Researcher: The target is a hotdog fold thioesterase from Natronoglycomyces albus, and the binder is a nanobody.

Target sequence: MSAGALGKWMGIDAIRADSTGSEARMPVEGNTQPYGLLHGGATAALCETVGSVSAMLHAGPGKIAVGVDLNITHHRPVMDGYIVAKATAAHLGRTSAVYEIVVTTEEEGKRVATARLSCTIMPDPTA

Starting nanobody: QVQLVESGGGPVEAGGSLRLSCAASGRNIDLYILAWFRQAPGKEREFLSVLILRSGRASIADSVKGRFTMSRDPAKITVYLQMNGLKPEDTAVYYCAAGSIFYYGREPTDEDVDDWGQGTQVTVSS

The two are predicted to dock like this:
Amino acid sequence: MSAGALGKWMGIDAIRADSTGSEARMPVEGNTQPYGLLHGGATAALCETVGSVSAMLHAGPGKIAVGVDLNITHHRPVMDGYIVAKATAAHLGRTSAVYEIVVTTEEEGKRVATARLSCTIMPDPTA
Amino acid sequence: QVQLVESGGGPVEAGGSLRLSCAASGRNIDLYILAWFRQAPGKEREFLSVLILRSGRASIADSVKGRFTMSRDPAKITVYLQMNGLKPEDTAVYYCAAGSIFYYGREPTDEDVDDWGQGTQVTVSS
């Protein structure tokens, strides 16, 4: 599945992208569950996006990174504004990469979610 | 938002070569992927190649692999499409396109593109 269409529908804006970590913001508007709160699945998709970009950058030429596991704990409901996800590398290996992700509200910096993404690094099948 | 200006198109004989250029400008430009697409008369827009500005990593569509290559000049934030062995069926308007690095993929679609250039015409005569 291409991350492009989903990320665009969700309004994900890149802030920073490096192999050691990435940051992005996403609006609550357009990503709500039936009661008007930010959907937990949208937060999870944001986490996977910021972690996966950093993993791709770590993998480098001739290789790709593929997400294996995403663990997320939701701490706080959000009704409006933006959330910010910040991925930070926990392990950067030859065949695996792991990122810890903290999600906060943009305006007040309150913790919304905590996540960890694990990726496998493998040869690029199109190389 | 990224501004894209293509150049280098024009007429060429079959078997010849052309090098297309796309000058990109905008805020946080290295957080973007750049791509080449083309649209032949009466056909849908076709993906050709993509390059991640931050790393210089490029990917080429199977239909033109071996004939086309994509590269960059990071000093000017310019990407190139080198086209060799041109055929009449390569006649098309060629577009430079930009999308967020977070919407990356081996083959971006029209939906992944945030900004398009105006296009440059390539005409290959037999």
């Amino acid at each position: 599945m291409s991350a492009g269409a989903l990320g665009k529908w969700m309004g994900i804006d890149a802030i920073r992208a490096d192999s050691t970590g990435s940051e992005a913001r996403m609006p609550v508007e357009g990503n709500t569950q039936p009661y008007g709160l930010l959907h937990g699945g949208a937060t999870a998709a944001l986490c996977e996006t910021v972690g996966s970009v950093s993993a791709m950058l770590h993998a480098g030429p001739g290789k790709i990174a593929v997400g294996v596991d995403l663990n997320i704990t939701h701490h706080r409901p959000v009704m409006d504004g933006y959330i910010v996800a910040k991925a930070t590398a926990a392990h950067l290996g030859r065949t695996s990469a792991v990122y810890e992700i903290v999600v906060t509200t943009e305006e007040e910096g309150k913790r919304v979610a905590t996540a960890r993404l694990s990726c496998t690094i493998m040869p690029d099948p199109t190389a | 938002q990224v501004q894209l200006v293509e150049s280098g198109g024009g007429p060429v004989e079959a078997g010849g070569s052309l090098r297309l250029s796309c000058a990109a400008s905008g805020r946080n430009i290295d957080l973007y992927i750049l791509a080449w697409f083309r649209q032949a008369p009466g056909k849908e827009r076709e993906f050709l190649s993509v390059l991640i500005l931050r790393s210089g990593r490029a990917s080429i569509a199977d239909s033109v692999k071996g004939r086309f290559t994509m590269s960059r000049d990071p000093a000017k934030i310019t990407v190139y499409l080198q086209m060799n062995g041109l055929k009449p069926e390569d006649t098309a308007v060629y577009y430079c396109a930009a999308g967020s690095i977070f919407y990356y993929g081996r083959e971006p679609t029209d939906e992944d593109v945030d900004d398009w250039g105006q296009g440059t015409q390539v005409t290959v005569s037999s």

Where is the site?

Modeller: It spans the target's N-terminal helix, neighbouring strands, a second helix and the C-terminal tail. All structures and binding changes here come from prediction, with nothing measured in the lab. Residues are numbered sequentially along each chain, without an antibody scheme.

Researcher: The starting nanobody is our template, the design to beat. How does L31Y/R106K/V113T compare?

Modeller: It ranks worse. In the template, CDR1's Leu31 lies against target Ala14, Arg16 and Ala17. In CDR3, Arg106 forms a salt bridge with target Asp124, and Val113's backbone hydrogen-bonds to target Lys8. The variant cannot be placed reliably, so the cause is unclear.

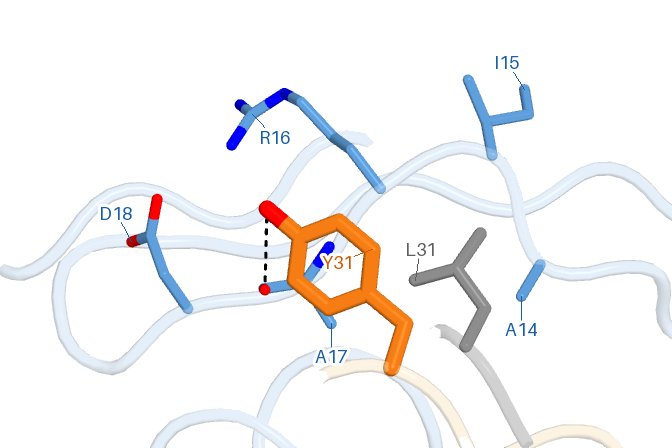
L31Y beside target Ala14 to Asp18, with the old side chain gray, the new one orange and target residues blue. Dashes in these pictures mark polar contacts in a single prediction; only those that persist from model to model count as bonds in the text.

Researcher: What about Y103I, in CDR3?

Modeller: The modelled interaction gets weaker. Tyr103 rests on target Gly4, Gly7, Lys8 and Ile12, hydrogen-bonding to the backbones of Gly7 and Ile12. The variant's position is uncertain, but a short, branched side chain probably covers this surface less well than a flat ring.

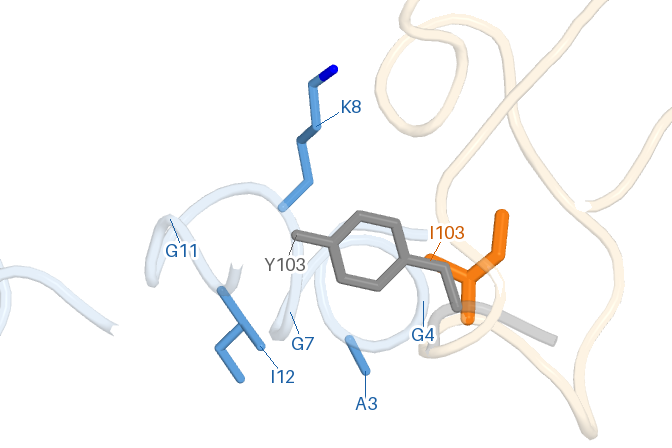
Y103I with target Gly4, Gly7, Lys8 and Ile12.

Researcher: And L31M/E111K?

Modeller: It is less likely to bind, by the model. Methionine makes position 31 more flexible, while lysine reverses the charge of CDR3's Glu111, whose backbone bonds to target Lys8. Repulsion is plausible, but no dependable structure emerges and neither mutation is isolated.

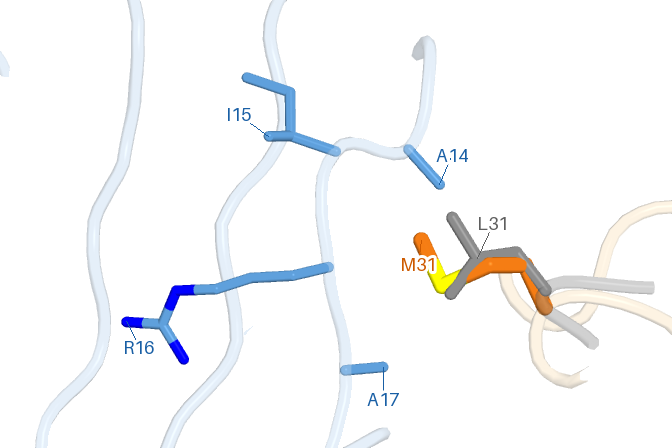
L31M beside target Ala14 to Ala17.

Researcher: What does R54K do in CDR2?

Modeller: It ranks better and becomes the template. Like arginine, Lys54 hydrogen-bonds to the backbone of target Ala17, touches Ala17 and Leu57, and forms a salt bridge with Asp18. It also packs against Asp18, so the slimmer cation may fit more snugly.

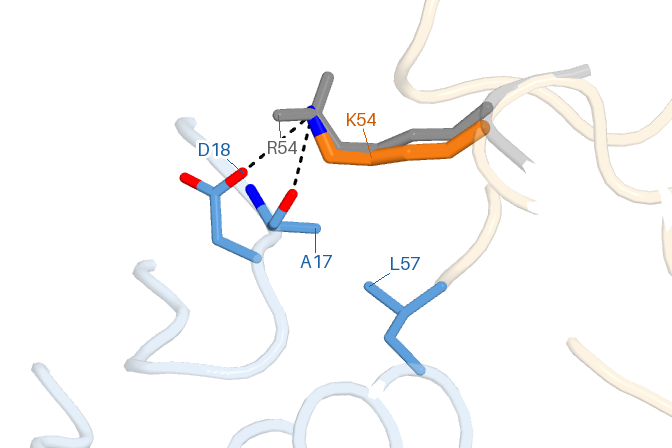
R54K with target Ala17, Asp18 and Leu57.

Researcher: How does R57L/Y103H/D114R fare?

Modeller: It is expected to be a much weaker binder. CDR2's Arg57 bonds to the backbones of target Gly60 and Lys63 and pairs with Asp124, which leucine cannot do. Histidine shrinks the ring at 103, and CDR3's Asp114, the partner of target Lys8, turns positive. With no trustworthy placement, any of these could be responsible.

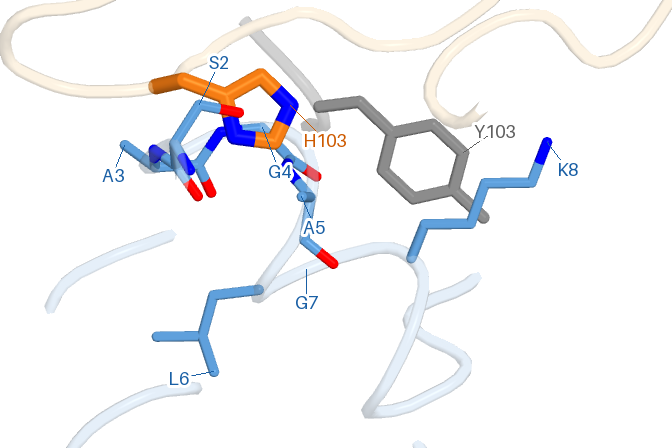
Y103H, overlaid on the earlier design's pose, beside target Ser2 to Lys8.

Researcher: And R57Y alone?

Modeller: It ranks far worse. Tyrosine cannot keep the salt bridge to target Asp124, and its rigid ring may be awkward beside the Gly60 loop. That is inference, since the binder's orientation is unresolved.

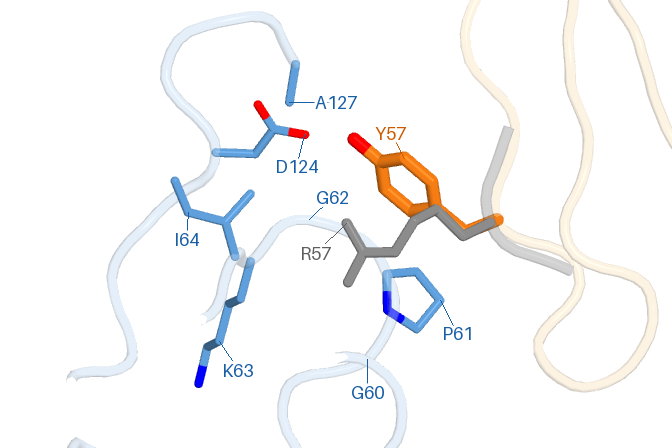
R57Y, overlaid on the earlier design's pose, near target Gly60 to Ile64 and Asp124.

Researcher: What happens with R57L/F102I?

Modeller: It is predicted to destabilize the complex greatly. CDR3's Phe102 sits between target strand residues, including Ala14 and Ala24, and helix residues Thr49, Val50 and Val53. Isoleucine might underfill this largely nonpolar pocket, but Arg57 goes too, and the variant has no credible docking.

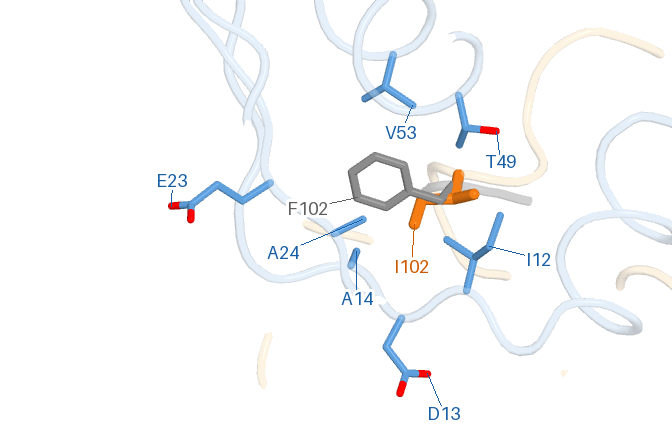
F102I among target Ile12, Ala14, Ala24, Thr49 and Val53.

Researcher: Take R57M/Y103Q/R106E.

Modeller: The modelled interaction gets weaker. Met57 trades arginine's polar bonds for packing on target Met56, Gly60 and Pro61. Gln103 touches target Gly4 and Lys8 but loses Gly7 and the bond to Ile12. Glu106 has no lasting contact, as might be expected of an acid replacing the partner of target Asp124. Binder Asp112 also leaves target Gly4.

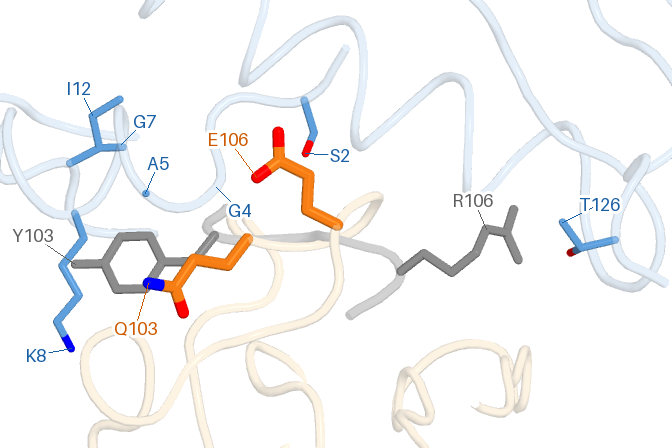
Y103Q and R106E with target Gly4, Gly7, Lys8, Ile12 and Thr126.

Researcher: Then S55N/R57G/Y103F?

Modeller: It is more likely to bind, by the model, and becomes the template. In CDR2, Asn55 settles against target Pro61, which serine only grazed, while Gly57 merely brushes that proline. Phe103 loses the hydroxyl's bond but covers target Gly4, Gly7, Lys8 and Ile12. Phe102 slips from target Ile12 and Ser22. No single mutation can take the credit, though Arg57's bonds are evidently dispensable in this combination.

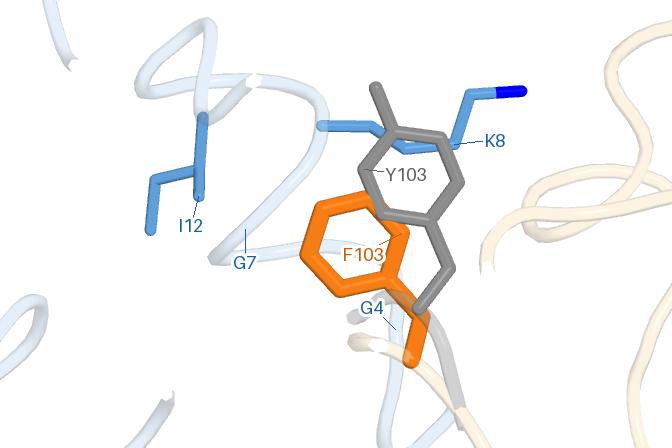
Y103F with target Gly4, Gly7, Lys8 and Ile12.

Researcher: How about L31I/F102W/R106Y?

Modeller: It ranks far worse, and its placement is unreliable. Isoleucine moves the branch point against the target's Ala14 strand, tryptophan may crowd the pocket by target Val53, and tyrosine removes the charge facing target Asp124. These effects cannot be separated.

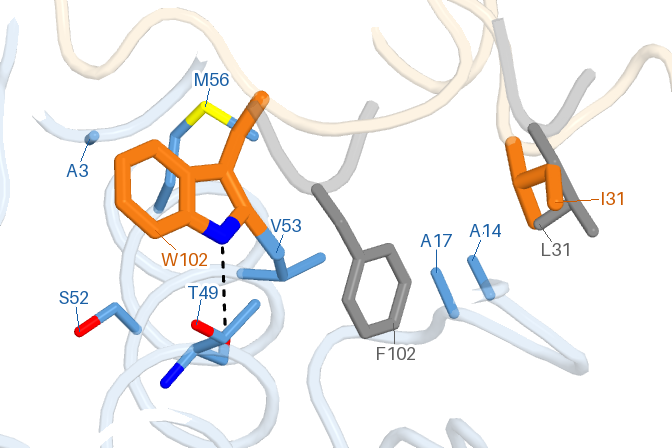
F102W and L31I with target Ala14, Ala17, Thr49, Val53 and Met56.

Researcher: What comes of K54F/Y104H/E111Q?

Modeller: It is expected to be a far weaker binder. Phenylalanine cannot pair with target Asp18. CDR3's Tyr104, which lies on target Val53 and Met56 and bonds to Ser52's backbone, becomes smaller, and Glu111 loses its charge. No convincing complex shows which matters most.

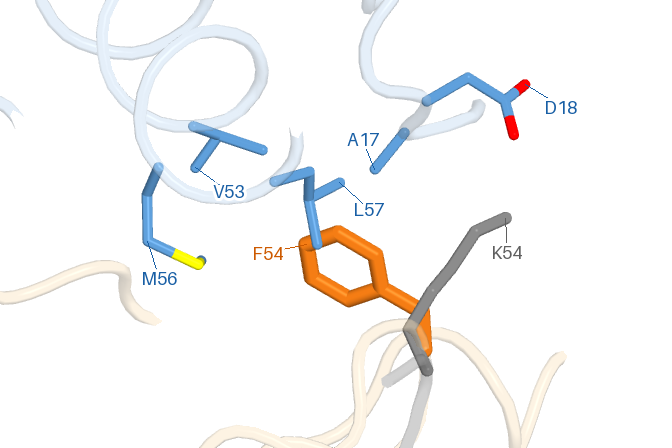
K54F, overlaid on the earlier design's pose, near target Ala17, Asp18 and Leu57.

Researcher: And S100L/F103E?

Modeller: The modelled interaction gets much weaker. Leucine adds bulk where CDR3's Ser100 just skims target Ala14, and glutamate puts a charge where a ring covered target Gly4 and Gly7. Either could hurt, and the new contacts are too uncertain to read.

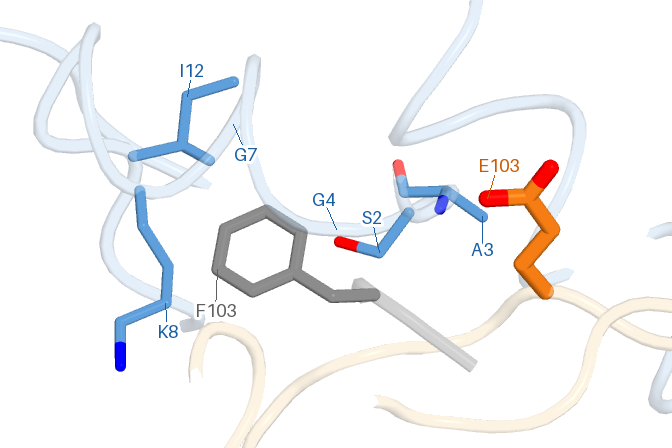
F103E, overlaid on the earlier design's pose, near target Gly4, Gly7, Lys8 and Ile12.

Researcher: What does L31N do by itself?

Modeller: It ranks far worse. Asn31 gains a hydrogen bond to the backbone of target Ile15 but gives up leucine's packing along Ala14 to Ala17. Phe102 picks up target Ala17, while Phe103 loses target Lys8 and Arg106 stops packing on target Thr126. The polar bond apparently cannot replace the nonpolar cover.

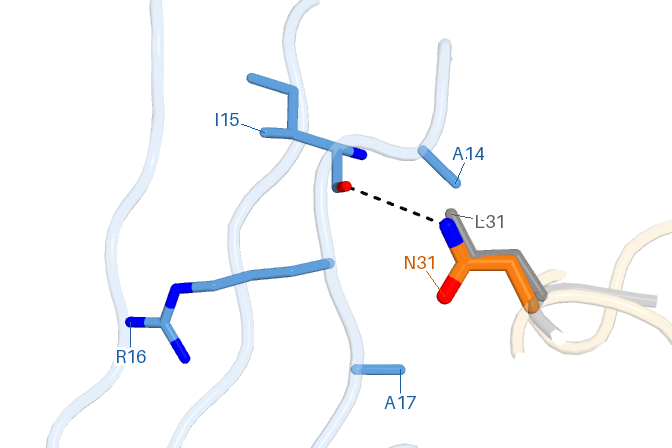
L31N beside target Ala14 to Ala17.

Researcher: What about F103Y/G105S?

Modeller: It is predicted to stabilize the complex and becomes the template. Tyr103 restores the hydrogen bond to target Ile12's backbone and packs on Gly7 and Lys8, though no longer on Gly4 or Ile12. CDR3's Ser105 grazes target Ser2 and Gly4, where glycine made no lasting contact. Phe102 regains target Ile12 and Ser22, while Arg106 packs less on target Thr126. Either mutation could be behind the gain.

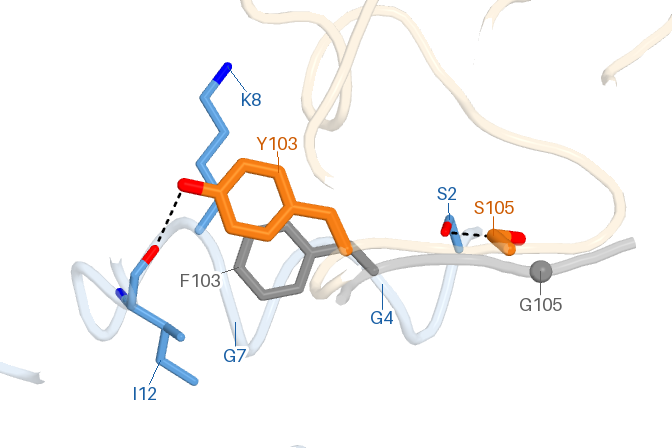
F103Y and G105S with target Ser2, Gly4, Gly7, Lys8 and Ile12.

Researcher: And the step to F102H/S105R?

Modeller: It is far less likely to bind, by the model. His102 stays in the pocket but loses target Ile12, Ala17 and Ser22. Arg105 only brushes target Gly4, and binder Asp112 loses its bond to target Ser2. A smaller, polar ring probably suits the pocket poorly, although arginine may contribute.

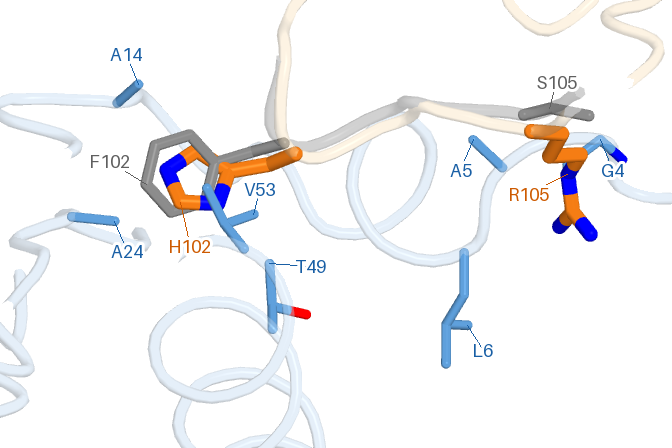
F102H and S105R with target Gly4, Ala14, Ala24, Thr49 and Val53.

Researcher: Which design is best overall?

Modeller: The one carrying R54K/S55N/R57G/G105S, with Tyr103 restored. It ranks far better than the start, and its interface is predicted with confidence.

Final nanobody: QVQLVESGGGPVEAGGSLRLSCAASGRNIDLYILAWFRQAPGKEREFLSVLILKNGGASIADSVKGRFTMSRDPAKITVYLQMNGLKPEDTAVYYCAAGSIFYYSREPTDEDVDDWGQGTQVTVSS

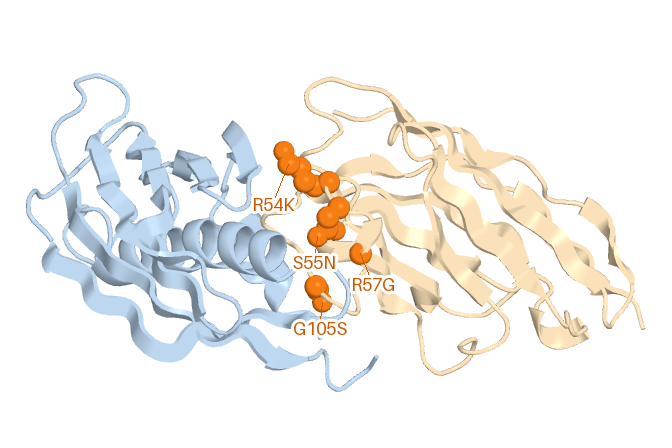
The final complex, with the target pale blue, the binder pale orange and side chains that differ from the start as orange spheres.

Researcher: So what does this target want from a binder?

Modeller: The predictions favor nonpolar packing bordered by matched charges. That means phenylalanine at 102 in the pocket between strands and helix, tyrosine or phenylalanine at 103 against the N-terminal helix, and leucine at 31 along the strand. Binder Ile52, Ile101 and Tyr104 cover target Met56. Around them, Lys54 pairs with target Asp18, Arg106 with target Asp124, and Asp114 with target Lys8, which also bonds to the binder's backbone at 111 and 113. Asn55 with Gly57 suits the target's Pro61 loop.

The clearest things to avoid are asparagine at 31, isoleucine at 103 and tyrosine at 57, each unfavorable alone. Replacing Phe102 or removing those paired charges also looks risky, though that evidence comes only from combined mutations.